A methionine on a surface helix marked one end of the binding site on the target, a TNase-like domain-containing protein from Methanomicrobia. Further along lay a lysine, a glutamine, a leucine and a glutamate, a mixture of charged, polar and hydrophobic side chains.

Target sequence: MLAALVVGSCYAHPNEAKGTVKSISRGDTFVVDGVGQVRLADVVAPDVTSMDGVHSKQYALEQLLNVQVFLDMDNVTGYNPEGTTVCVVYLANPNGTPNLNRIYNRMIVDAGFARLADDGGNEFDPADWYPGENVTA

Starting 88-residue minibinder: MTKEELKKLAEKKAKEMKEELKFAIALYKRKGFSEGVQAELAEDAEIAMYYSLLDILREADPKGEVPEEELEEIAAEYIEKMIKEVYQ

The predicted pose of the binder on its target:
Amino acid sequence: MLAALVVGSCYAHPNEAKGTVKSISRGDTFVVDGVGQVRLADVVAPDVTSMDGVHSKQYALEQLLNVQVFLDMDNVTGYNPEGTTVCVVYLANPNGTPNLNRIYNRMIVDAGFARLADDGGNEFDPADWYPGENVTA
Amino acid sequence: MTKEELKKLAEKKAKEMKEELKFAIALYKRKGFSEGVQAELAEDAEIAMYYSLLDILREADPKGEVPEEELEEIAAEYIEKMIKEVYQ
Repeated sequence: MLAALVVGSCYAHPNEAKGTVKSISRGDTFVVDGVGQVRLADVVAPDVTSMDGVHSKQYALEQLLNVQVFLDMDNVTGYNPEGTTVCVVYLANPNGTPNLNRIYNRMIVDAGFARLADDGGNEFDPADWYPGENVTA
Repeated sequence: MTKEELKKLAEKKAKEMKEELKFAIALYKRKGFSEGVQAELAEDAEIAMYYSLLDILREADPKGEVPEEELEEIAAEYIEKMIKEVYQ
């Protein structure tokens, strides 16, 4: 039985979260303070056992290390604090609010440091990151 | 390819990687990363270069005339030498 006092929070987007990126292991994988390990939805960076993967990780470090990010967590796999949470990751406006057009998942692909990939059943569609374009993961 | 030919190839590629590693280390410093991040990226690059060299040797010996263990030894030898030269 849900108390009336919590009904409003039931209508909030339950998968929104934010936090500062504290460490980065791959261009597509990093730890967000207060959230845990996050992996980019529908994006694959090269493994760091290749120089392409080192360059991808370097890009992530330049863009994200010690930066507050905003997470849209995949509602199919959910919040996974003891493992990896699959997310679309947004950066901020100058005023510190989330910028829905600064989609890190798209940014790293457009920069050439990762590729679009089918994650096998998450809720996200990369086409939404490229309005007016035809993209297939 | 013979083992001797593979060692010459490894030497050539390691010399190219030496310059790449030197440049990368300087870039990490110029980007203003902490000393810890610089060391982490440098170590990642060194490991990536080992596997890249090993793959180059594998591709140069597609018939497997030199055993895999010997390819690994050649790659390790030349990468370790290159690393020492970078940090002298």

All structures and changes in binding described here were computed rather than measured. Each mutant was built on the best design so far, termed the baseline, and compared with it.

Y28W replaced a tyrosine in binder helix 1 that rested against target Q58. It produced tighter predicted binding and was carried forward. The tryptophan kept the packing and added a hydrogen bond to Q58, suggesting that the indole suited glutamine by offering both a broad face and a polar NH.

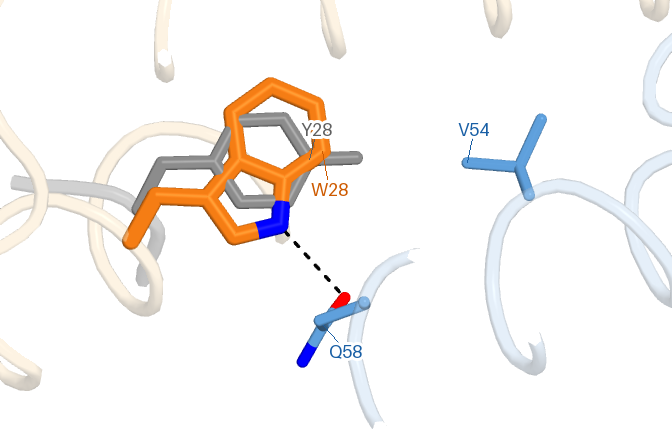
Y28W near target V54 and Q58, with the old side chain gray, the new one orange and target residues blue. These views use one predicted model apiece and draw its polar contacts as dashes; only those that persist from model to model count as bonds in the text.

D44Q/A45F/A48Y/Y51W altered helix 2, where D44 formed a salt bridge with target K57 and the other three residues covered target T49, S50 and M51. The substitutions greatly reduced predicted affinity and were discarded. No reliable pose emerged, so crowding at the two alanine sites and loss of the charge pair remained only possible causes.

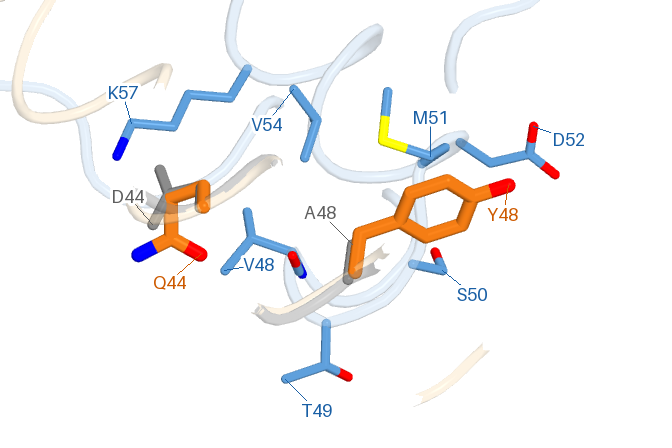
A48Y and D44Q overlaid on the baseline pose, near target T49, S50, M51 and K57.

D61N neutralized a binder loop residue that made no persistent contact with the target. Predicted binding was flat against the baseline, which was retained. The asparagine also stayed clear of the target, so this charge probably mattered little.

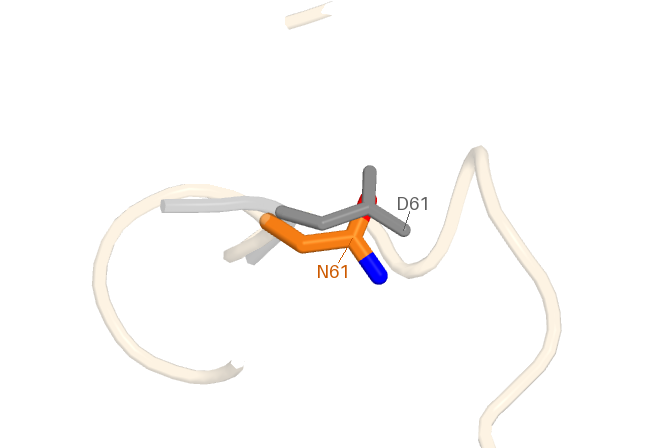
D61N, with no target residue near enough to be drawn.

K31Q/F33E/L41M/M49L changed the lysine paired with target E62, the loop phenylalanine lying across target Q58, L61 and E62, the leucine against target K57 and L61, and the methionine against target M51. With these in place, the binder was predicted to underperform the baseline badly. Q31 made hydrogen bonds instead of a salt bridge, and M41 and L49 still packed against the target, but E33 only grazed it. An acid may have been ill suited to the surface around target L61 and E62, although its effect was not isolated.

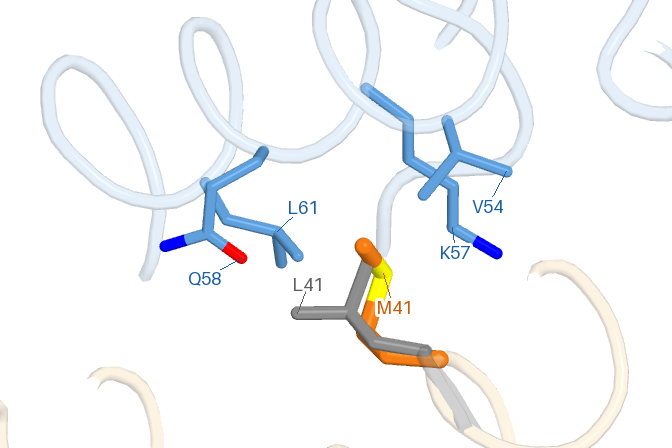
L41M beside target V54, K57, Q58 and L61.

V37Y/E40Y/A45Q/Y51F replaced helix 2 residues that met target L61, K57, M51 and T49, respectively. The result was far weaker predicted binding, and the baseline stood. The binder adopted another pose, with Q45 against target Y11 and the other three new residues disengaged. Losing the E40 salt bridge while enlarging A45 may have disfavored the original fit.

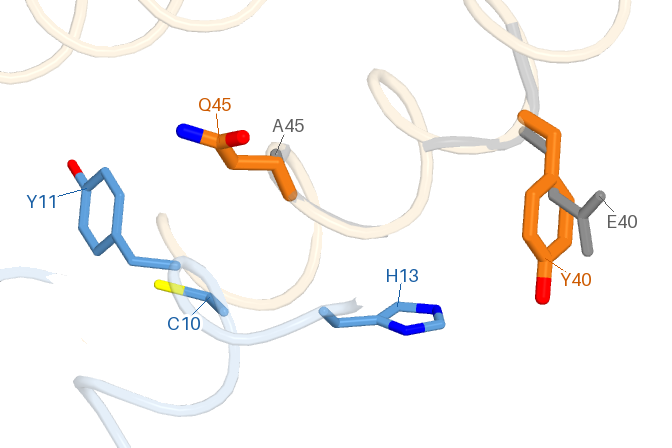
A45Q and E40Y near target C10, Y11 and H13, with the baseline overlaid on the mutant pose.

V37F/E40I/L41Q/A45F involved three residues gathered on target K57 and L61, plus the alanine facing target M51. The set sharply lowered computed affinity and was dropped. Both phenylalanines found hydrophobic partners and Q41 hydrogen-bonded to target K57, but I40 lost contact, the K31 salt bridge broke, and F33 left target Q58 and E62. The new contacts apparently did not repay these losses.

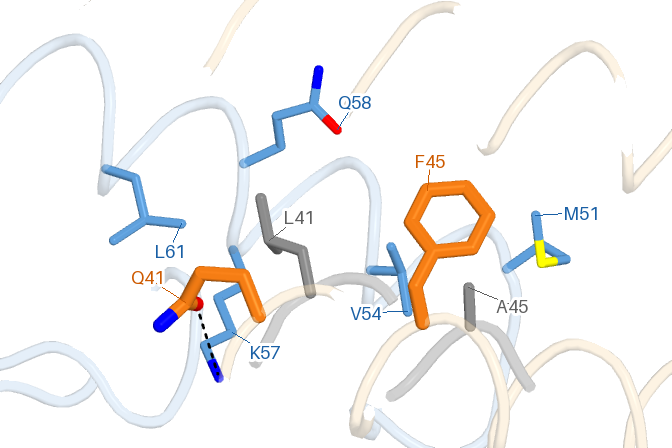
L41Q and A45F with target M51, V54, K57, Q58 and L61.

K31I/F33Y/E40Y/M49F removed salt-bridge partners of target E62 and K57, and changed residues packed against target L61 and M51. Predicted binding fell far below the baseline, which was kept. The mutant could not be placed with confidence, leaving the loss of two charge pairs a plausible but unconfirmed explanation.

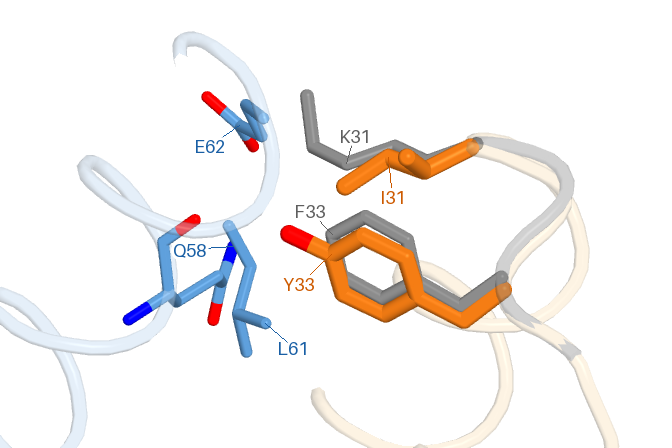
F33Y and K31I overlaid on the baseline pose, near target Q58, L61 and E62.

E35P introduced proline early in helix 2, at a position without stable target contact. The mutant matched the baseline in predicted binding and was not adopted. P35 gained no contact, and was perhaps tolerated because the first turn of a helix accommodates proline comparatively well.

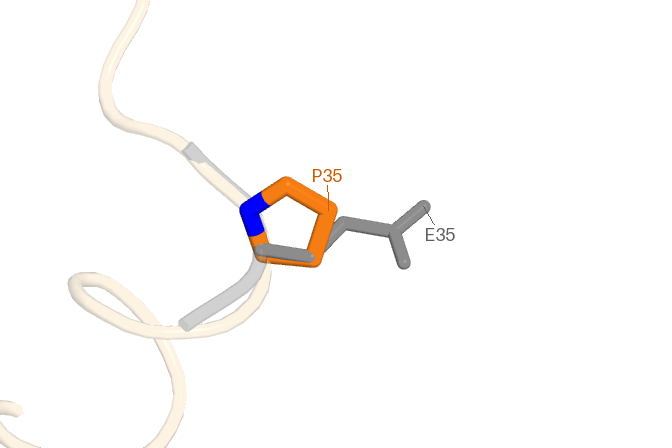
E35P, with no target residue within drawing distance.

L27S/E40R/A48L/Y51L changed a helix 1 leucine that brushed target Q58, the glutamate paired with target K57, and two residues against the target loop at T49. It produced much weaker modelled binding and was set aside. No dependable pose was obtained, although arginine facing lysine and added bulk at position 48 could both have been unfavorable.

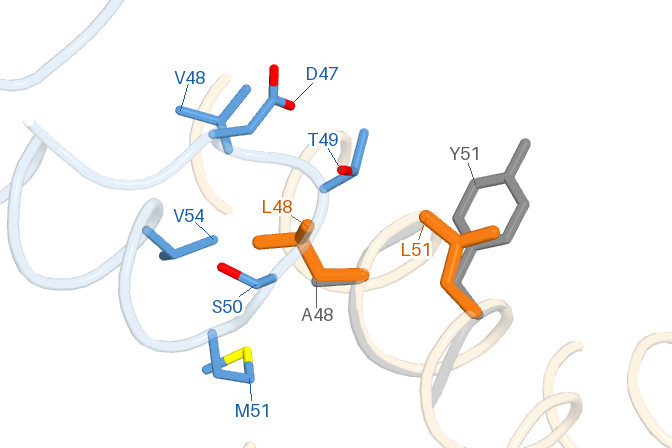
A48L and Y51L overlaid on the baseline pose, near target T49, S50 and M51.

E20A/E40Q/L41I/A48V altered a helix 1 glutamate marginally touching target M51, two residues against target K57, and the alanine over target T49 to M51. These substitutions strongly reduced predicted affinity and were not kept. The binder relocated, setting I41 against target A4 and V48 against target P14. Even modest changes of charge and shape seemed enough, in combination, to unsettle the original interface.

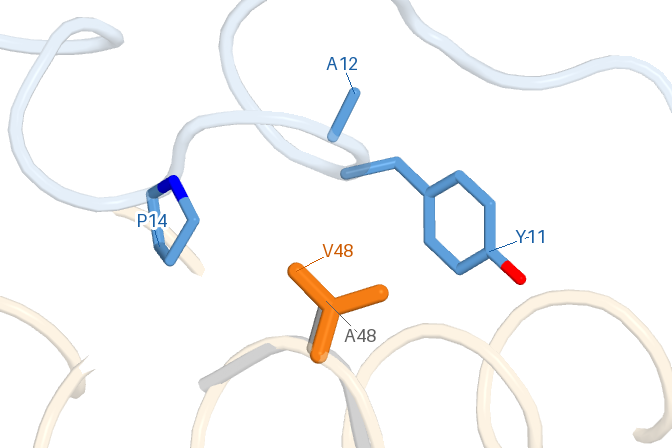
A48V near target Y11, A12 and P14, with the baseline overlaid on the mutant pose.

K22R/A24L/L27T/K84A changed three positions in helix 1 and one in helix 3, of which only L27 reached the target, lightly, at Q58. Predicted binding rose, and all four substitutions joined Y28W in the baseline. L24 now skimmed target M51, H55 and Q58, T27 kept the light contact, and R22 and A84 made none that lasted. The leucine may have filled space at the interface edge, but such faint contacts did not clearly explain the gain, and no substitution was tested alone.

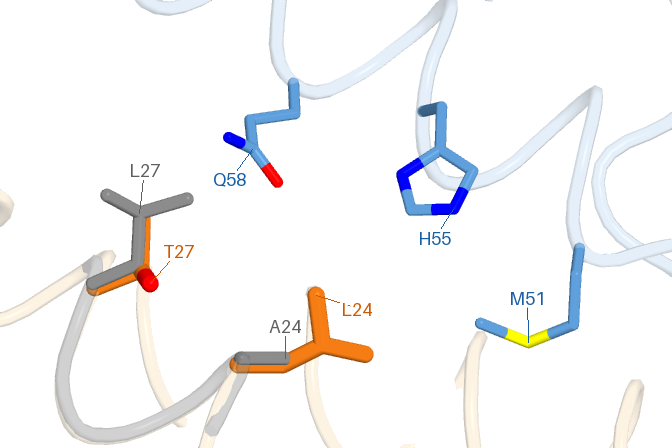
A24L and L27T near target M51, H55 and Q58.

D44E lengthened the helix 2 aspartate paired with target K57. With it in place, the binder was predicted to perform about as well as the baseline, and D44 was retained. E44 preserved the salt bridge and packed against target V48 and K57, while E40 lost its packing on that lysine, which suggested an even exchange.

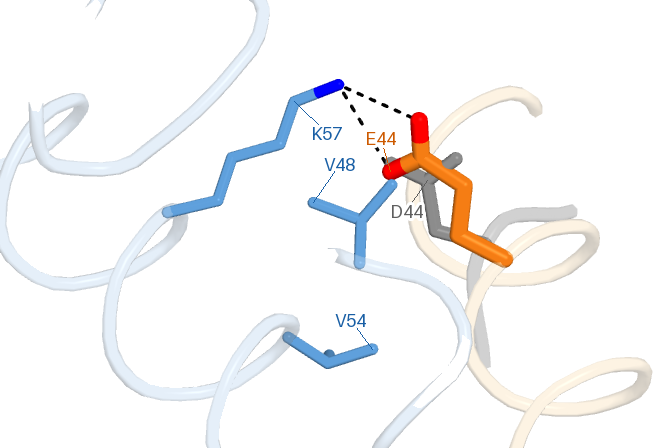
D44E beside target V48, V54 and K57.

T27M replaced the threonine at the fringe of target Q58. It left predicted binding essentially unaltered and was not carried forward. M27 made similarly scant contact, and D44 picked up packing on target V48. Position 27 appeared too peripheral for a longer side chain to help.

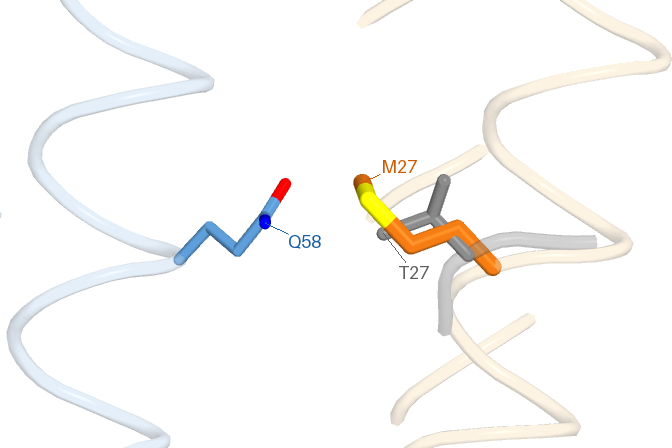
T27M beside target Q58.

F33I exchanged the ring spanning target Q58, L61 and E62 for a branched aliphatic group. The substitution greatly reduced predicted affinity and was rejected. I33 packed only against target L65, while the K31 salt bridge and the packing of W28 and V37 were lost. The ring therefore seemed to help seat its neighbors.

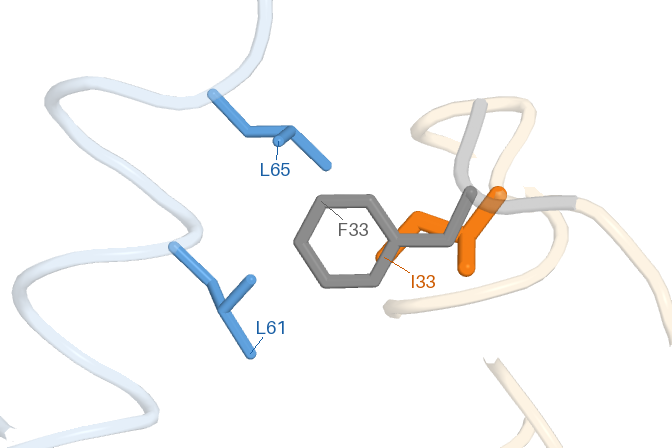
F33I near target L61 and L65, with the baseline overlaid on the mutant pose.

F33V put a still smaller side chain in place of the same ring. Predicted binding was far down against the baseline, so F33 stayed. V33 retained only target L61, V37 lost that residue, and E40 separated from target K57. As with isoleucine, hydrophobicity apparently could not replace the reach and flat face of phenylalanine.

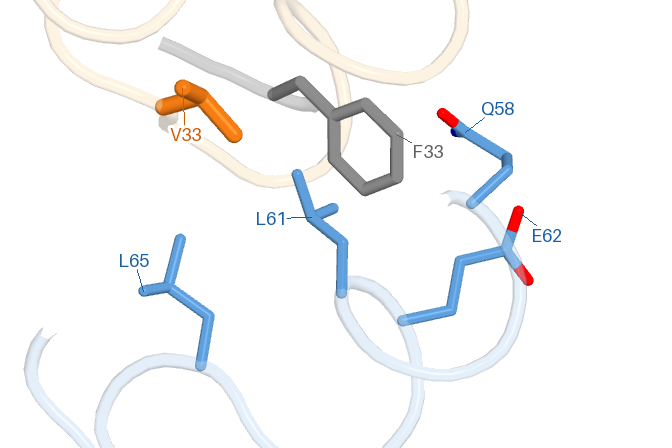
F33V with target Q58, L61, E62 and L65.

L41Q placed an amide where leucine had lain against target K57 and L61. The mutant was predicted to underperform the baseline, though less severely than the F33 mutants, and was discarded. Q41 kept both contacts and hydrogen-bonded to target K57 and Q58, but W28 and F33 no longer packed against Q58, and the K31 salt bridge was lost. The added hydrogen bonds probably came at the expense of the surrounding fit.

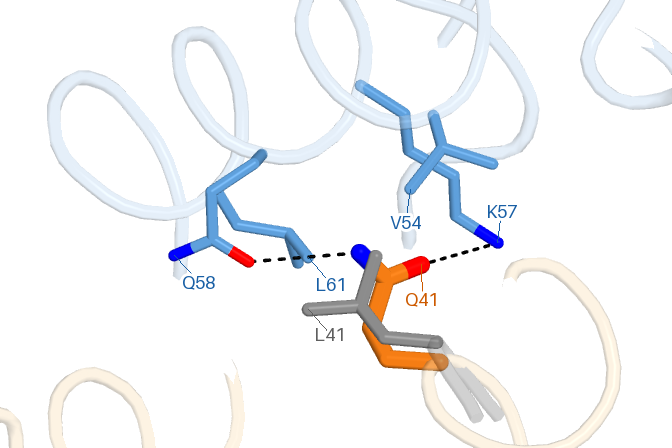
L41Q with target V54, K57, Q58 and L61.

The best design overall was K22R/A24L/L27T/Y28W/K84A, with a confidently modelled interface and far better predicted binding than the start.

Final sequence: MTKEELKKLAEKKAKEMKEELRFLIATWKRKGFSEGVQAELAEDAEIAMYYSLLDILREADPKGEVPEEELEEIAAEYIEKMIAEVYQ

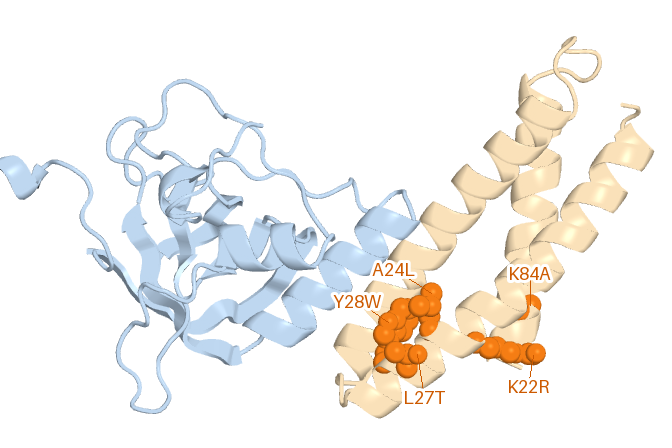
The final complex, with the target pale blue, the binder pale orange and side chains that differ from the start as orange spheres.

The predictions favored a binder with tryptophan at position 28 against target Q58, phenylalanine at 33 across target Q58, L61 and E62, and leucine at 41, which shared target L61 with V37. Complementary charges flanked this patch: K31 for target E62, and E40 with either acid at 44 for target K57. Around target T49 to M51, the favored designs kept small A45 and A48 beside M49 and Y51. The preferences for these charges and small residues, like the possible benefit of L24, rested on combined substitutions and were less certain. The predictions argued against smaller branched residues at 33, glutamine at 41, and combinations that removed salt bridges or enlarged the two alanines.